Tuning an antibody against a YheU family protein

The target is a YheU family protein from Saccharospirillum, or possibly one domain of it. The binder is an antibody Fv.

Target sequence: MIIPFERLERETLEQVIREWLMRQGEDWGVEEGSLESAIERARQALSDGRLVLYWDATEENLTLADPRTVPSDDEQESYE

Starting binder: VH: DVQLQESGPSLVKPSQTLSLTCSVTGDSITNYSWSWIRKFPGNRLEYMGYVDNDGDTYYNPSLKSRISITRDTSKNQYYLDLNSVTTEDTATYYCANLALSYWGQGTLVTVSA VL: DIVLTQSPATLSVTPGNSVSLSCRASQSISNVLHWYQQKSHESPRLLIKFANILQSGIPSRFSGSGSGTDFTLSINSVETEDFGMYFCQQHYEEPYTFGGGTKLEIK

The site includes the target's N-terminal residues, a stretch from Q44 to V52 that runs from helix into strand, and the region from P67 to D74, mostly loop. Numbering is sequential along each chain, and binder residues are marked heavy-chain or light-chain. All structures here are models, and every effect on binding is computed from them, not measured. Each variant is built on and compared with the current lead, initially the starting binder.

1. Light-chain Y92, in CDR-L3, rests against target R68. What does Y92R do to affinity? Prediction: It lowers it sharply, and no reliable binding pose emerges. The mutation probably trades a ring that suits arginine's flat face for a repelling positive charge.

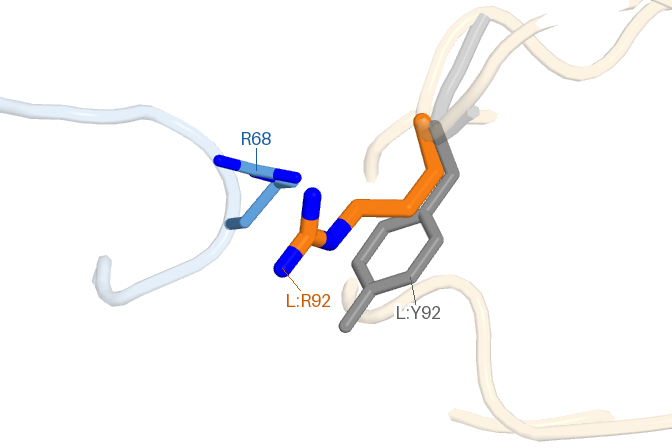
Light-chain Y92R near target R68, overlaid on the earlier pose, with the old side chain gray, the new one orange and the target blue. In every panel, a dashed line is a polar contact in that particular model; the discussion ignores those that don't recur across predictions.

2. In CDR-H2, heavy-chain N53 lies against target Q44, while heavy-chain D56 has no lasting contact. After N53F and D56N, how well should the antibody bind? Prediction: Probably better, and this becomes the current lead. Heavy-chain F53 covers target Q44 and D48, while N56 stays free. Heavy-chain D54 gains a salt bridge to target R41, and light-chain S67 a hydrogen bond to target S72. The ring may bury more of the helix, though neither mutation is tested alone.

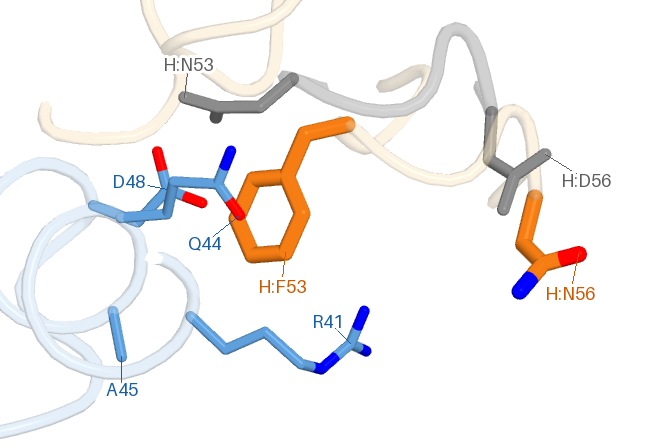
Heavy-chain N53F and D56N with target R41, Q44, A45 and D48.

3. In CDR-L2, light-chain F50 sits on target I2, V52 and P67, and light-chain I53 on target I2 and P4. Evaluate the effect of F50I with I53V. Prediction: Affinity falls steeply, and the complex cannot be modelled with confidence. Both side chains shrink, plausibly leaving this hydrophobic patch poorly covered.

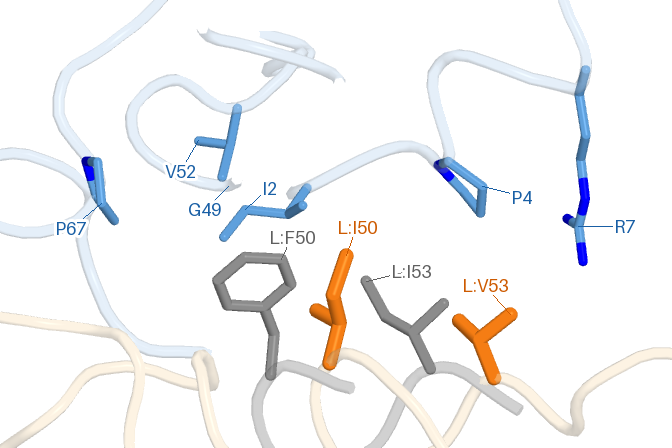
Light-chain F50I and I53V with target I2, P4, V52 and P67.

4. Light-chain N31, in CDR-L1, only grazes target I2 and P67. Does N31R reduce predicted affinity? Prediction: No, affinity seems to increase, and the mutation is kept. Arginine lies along target I2 and V70, hydrogen-bonds to the P71 backbone and forms a salt bridge with D73. Light-chain S30 also engages target R68. The longer reach apparently outweighs lost contacts from heavy-chain Y32 and the heavy-chain S33 backbone.

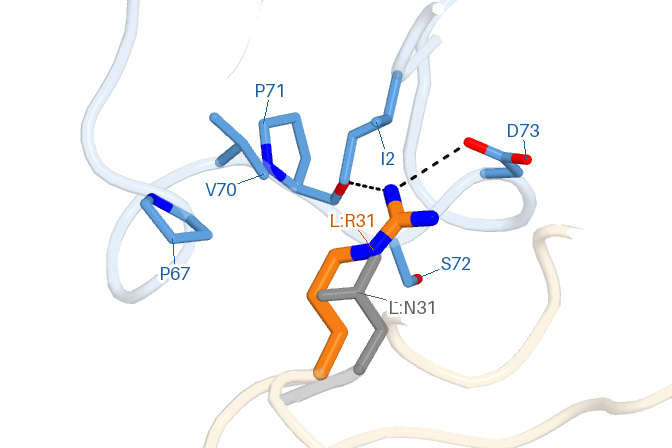
Light-chain N31R with target I2, V70, P71 and D73.

5. Light-chain Y92 contacts target R68, and light-chain Y96 brushes target R50. What do Y92D and Y96N do to affinity? Prediction: They reduce it greatly, leaving no dependable pose. Aspartate complements arginine's charge, yet this pair also fails to hold the interface, suggesting that aromatic surface matters more than charge here.

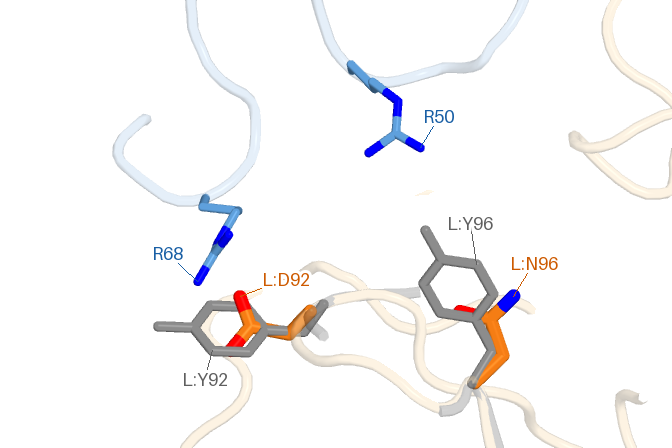
Light-chain Y92D and Y96N near target R50 and R68, overlaid on the earlier pose.

6. Heavy-chain Y50, in CDR-H2, hydrogen-bonds to target R50, and light-chain F50 covers target I2, V52 and P67. After heavy-chain Y50S and light-chain F50L, how well should the antibody bind? Prediction: Probably far less well. Serine loses steady contact and leucine only skims the patch. Both seem too small, though their shares of the loss are unknown.

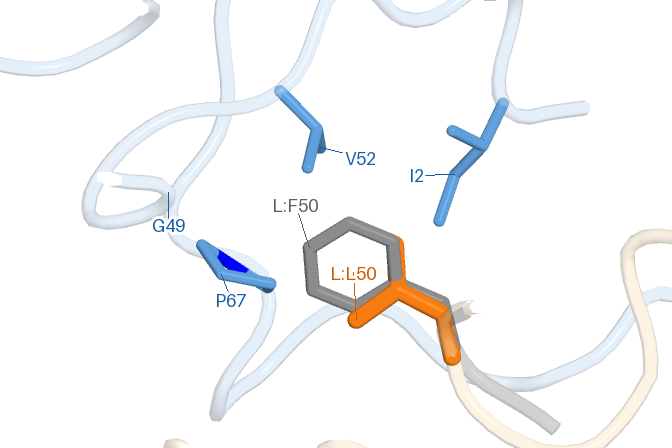
Light-chain F50L with target I2, G49, V52 and P67.

7. Light-chain S30 touches target R68 and hydrogen-bonds to its backbone, light-chain R31 reaches from target I2 to D73, and light-chain F50 covers the hydrophobic patch. Evaluate S30I, R31Y and F50N together. Prediction: Affinity drops heavily, with no trustworthy pose. Losing a hydroxyl, a positive charge and a hydrophobic ring at once leaves no single cause identifiable.

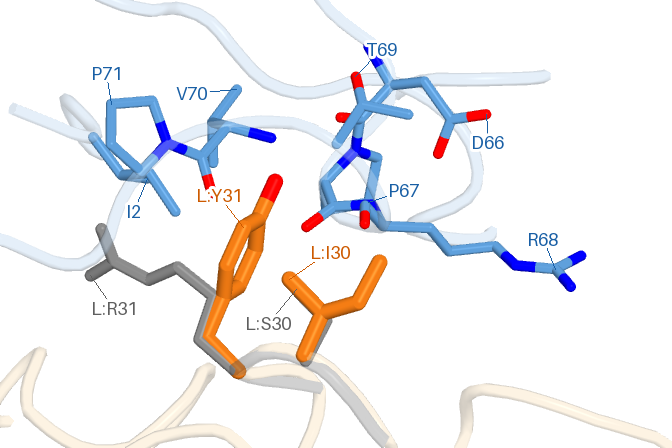
Light-chain R31Y and S30I near target I2 and P67 to P71, overlaid on the earlier pose.

8. Heavy-chain F53 contacts target Q44 and D48, heavy-chain L98 in CDR-H3 meets target D48, and light-chain R31 pairs with target D73. Do F53Y, L98I and R31Y reduce predicted affinity? Prediction: Yes, affinity seems to decrease. Heavy-chain I98 keeps its contact, and heavy-chain Y53 hydrogen-bonds to target R50, but heavy-chain Y50 stops doing so. Light-chain Y31 touches target V70 and S72 and hydrogen-bonds to D73, yet leaves I2. The new bonds may not repay those lost.

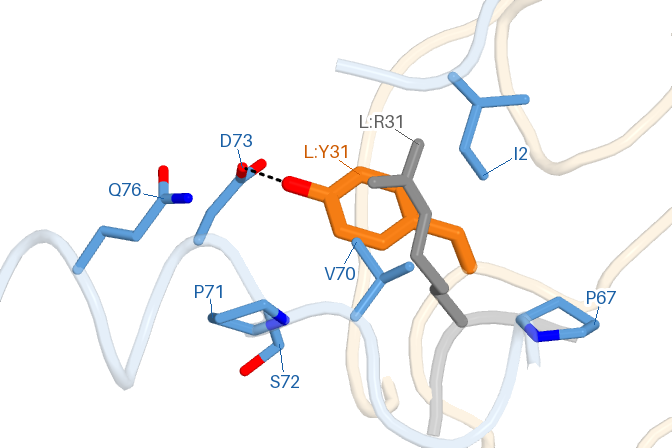
Light-chain R31Y with target I2, V70, S72 and D73.

9. Heavy-chain F53 lies on target Q44 and D48, and light-chain S30 holds target R68. What do F53Y and S30H do to affinity? Prediction: They reduce it. Histidine preserves serine's contacts, while tyrosine keeps target Q44 but loses D48. That small difference does not clearly explain the decline.

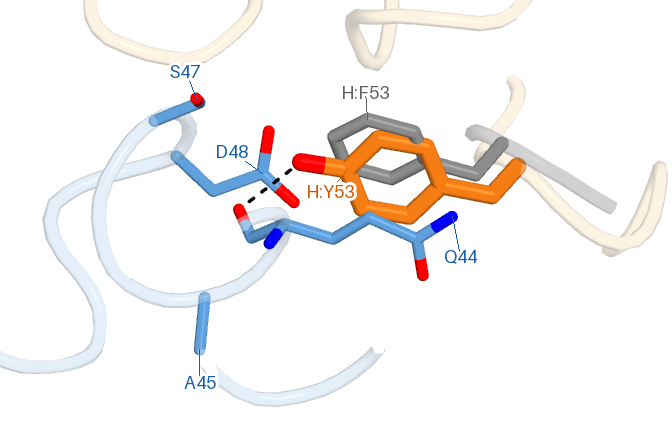
Heavy-chain F53Y with target Q44, A45, S47 and D48.

10. Light-chain R31 engages target I2, V70, P71 and D73, and light-chain Y92 meets target R68. After R31A and Y92W, how well should the antibody bind? Prediction: Probably less well. Tryptophan still rests on target R68, but alanine has no stable contact, and light-chain S30 lets go of R68. The shortened side chain at light-chain 31 is the likelier cause.

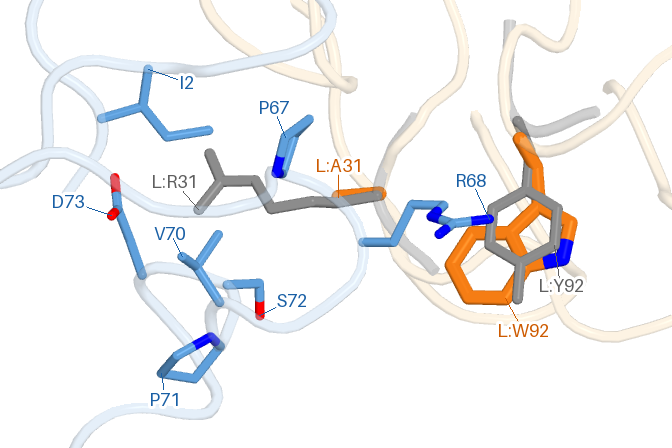
Light-chain R31A and Y92W with target I2, R68, V70 and D73.

11. Light-chain S30 bonds to the target R68 backbone, light-chain F50 spans target I2, V52 and P67, and light-chain I53 touches target I2. Evaluate S30Y, F50H and I53F together. Prediction: Affinity decreases greatly. Tyrosine touches R68 without the hydrogen bond, histidine retains only I2, and phenylalanine finds no steady partner. A smaller, more polar ring at light-chain 50 seems a poor match for the patch.

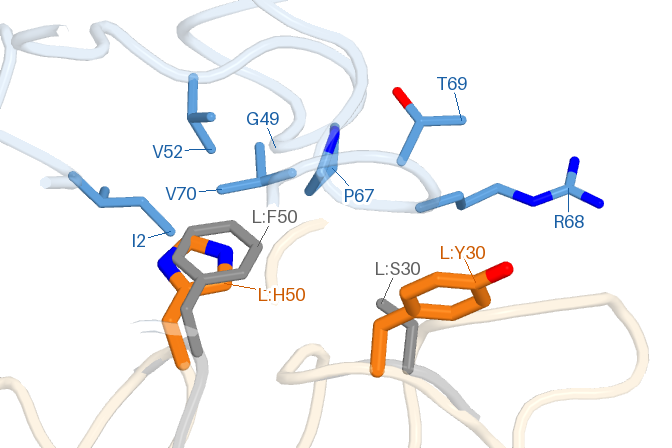
Light-chain F50H and S30Y with target I2, V52, P67 and R68.

12. Light-chain R31 touches target I2 and V70 and bonds to P71 and D73, light-chain I53 touches target I2, and light-chain H91 in CDR-L3 has no lasting contact. Do R31Q, I53V and H91R reduce predicted affinity? Prediction: No, affinity seems to increase, and all three enter the current lead. Glutamine lies against target I2 and S72, valine against I2 and P4, and arginine stays unengaged. Light-chain S30 adds a hydrogen bond to the target P67 backbone, and light-chain F50 adds contact with target G49. A closer fit may offset the lost salt bridge, but no single mutation can be credited.

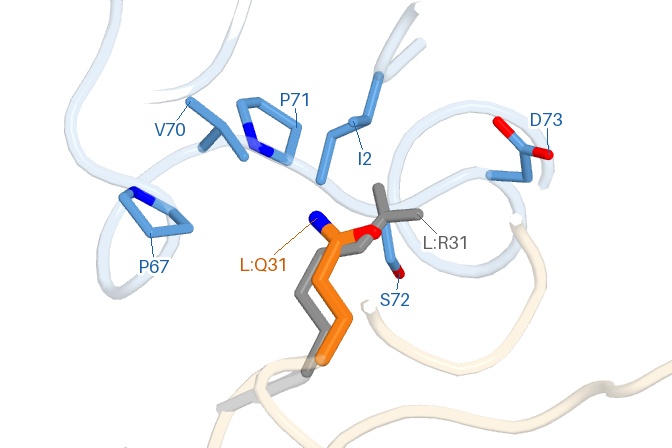
Light-chain R31Q with target I2, P71, S72 and D73.

13. Heavy-chain A99, in CDR-H3, sits against target D48, and light-chain S30 hydrogen-bonds to the backbone of target P67 and R68. What do A99N and S30E do to affinity? Prediction: They cut it sharply. Asparagine merely grazes target S47, glutamate touches R68 without the backbone bonds, and heavy-chain Y50 loses its bond to target R50. Both positions may need small side chains.

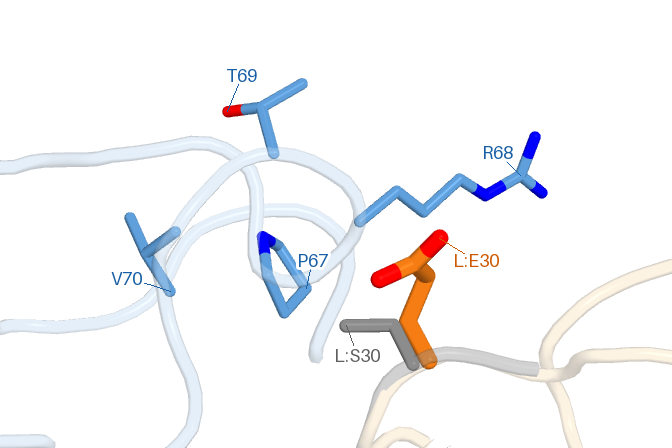
Light-chain S30E with target P67, R68, T69 and V70.

14. Heavy-chain S33, in CDR-H1, hydrogen-bonds to target D48, and heavy-chain Y50 to target R50. After S33F and Y50R, how well should the antibody bind? Prediction: Probably much less well, with no convincing pose. Phenylalanine cannot supply serine's hydroxyl, and the new arginine may repel target R50.

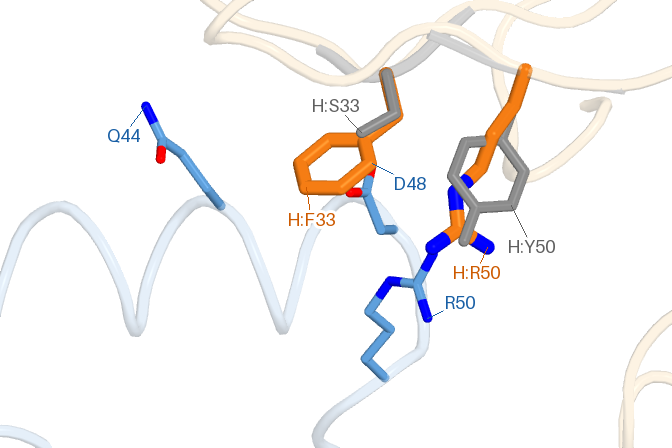
Heavy-chain S33F and Y50R near target Q44, D48 and R50, overlaid on the earlier pose.

15. Heavy-chain F53 contacts target Q44, light-chain Q31 meets target I2 and S72, and light-chain N52 in CDR-L2 brushes target D73. Evaluate F53Y, Q31N and N52K together. Prediction: Affinity decreases. Tyrosine keeps Q44 and lysine forms a salt bridge with D73, but asparagine only skims target V70 and P71. Hydrogen bonds from heavy-chain Y50 to target R50 and from light-chain S30 to target P67 disappear. These losses apparently outweigh the charge pair.

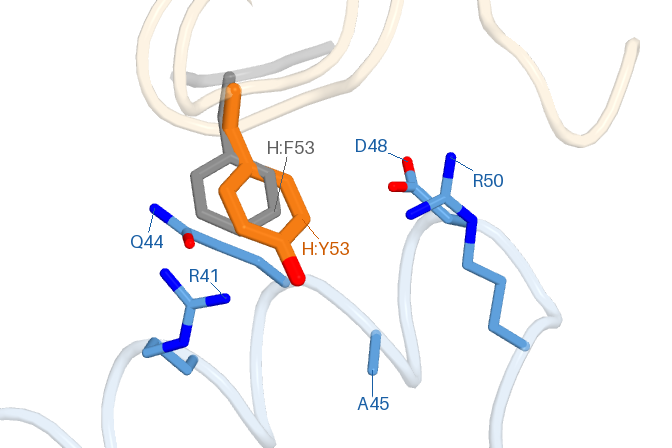
Heavy-chain F53Y with target R41, Q44, D48 and R50.

Variant 12 is the best overall, predicted to bind far better than the starting binder and with a confidently modelled interface. It carries heavy-chain N53F and D56N and light-chain N31Q, I53V and H91R.

Final binder: VH: DVQLQESGPSLVKPSQTLSLTCSVTGDSITNYSWSWIRKFPGNRLEYMGYVDFDGNTYYNPSLKSRISITRDTSKNQYYLDLNSVTTEDTATYYCANLALSYWGQGTLVTVSA VL: DIVLTQSPATLSVTPGNSVSLSCRASQSISQVLHWYQQKSHESPRLLIKFANVLQSGIPSRFSGSGSGTDFTLSINSVETEDFGMYFCQQRYEEPYTFGGGTKLEIK

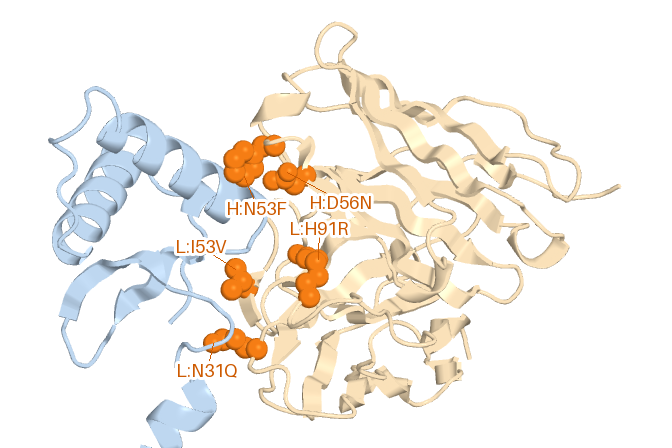
The final complex, with the target pale blue, the binder pale orange and side chains changed from the start as orange spheres.

On the light chain, the predictions favor F50 over target I2, V52 and P67, Y92 against target R68, and a small S30 that bonds to the loop backbone. Light-chain 31 does best with a long, flexible polar side chain, glutamine or arginine, that reaches target I2. Valine or isoleucine suits light-chain 53, and light-chain V32 on target P67 and R68 and the salt bridge from light-chain K49 to target E6 are retained but untested. On the heavy chain, the predictions favor S33 and Y50 as hydrogen-bond partners for target D48 and R50, L98 and A99 against target D48, and phenylalanine over tyrosine at 53 beside target Q44.

They disfavor replacing light-chain F50, enlarging light-chain S30, putting a charge at light-chain 92, or sacrificing close fit to gain a salt bridge. Most of these preferences rest on combined mutations, as only light-chain Y92R and N31R are tested alone.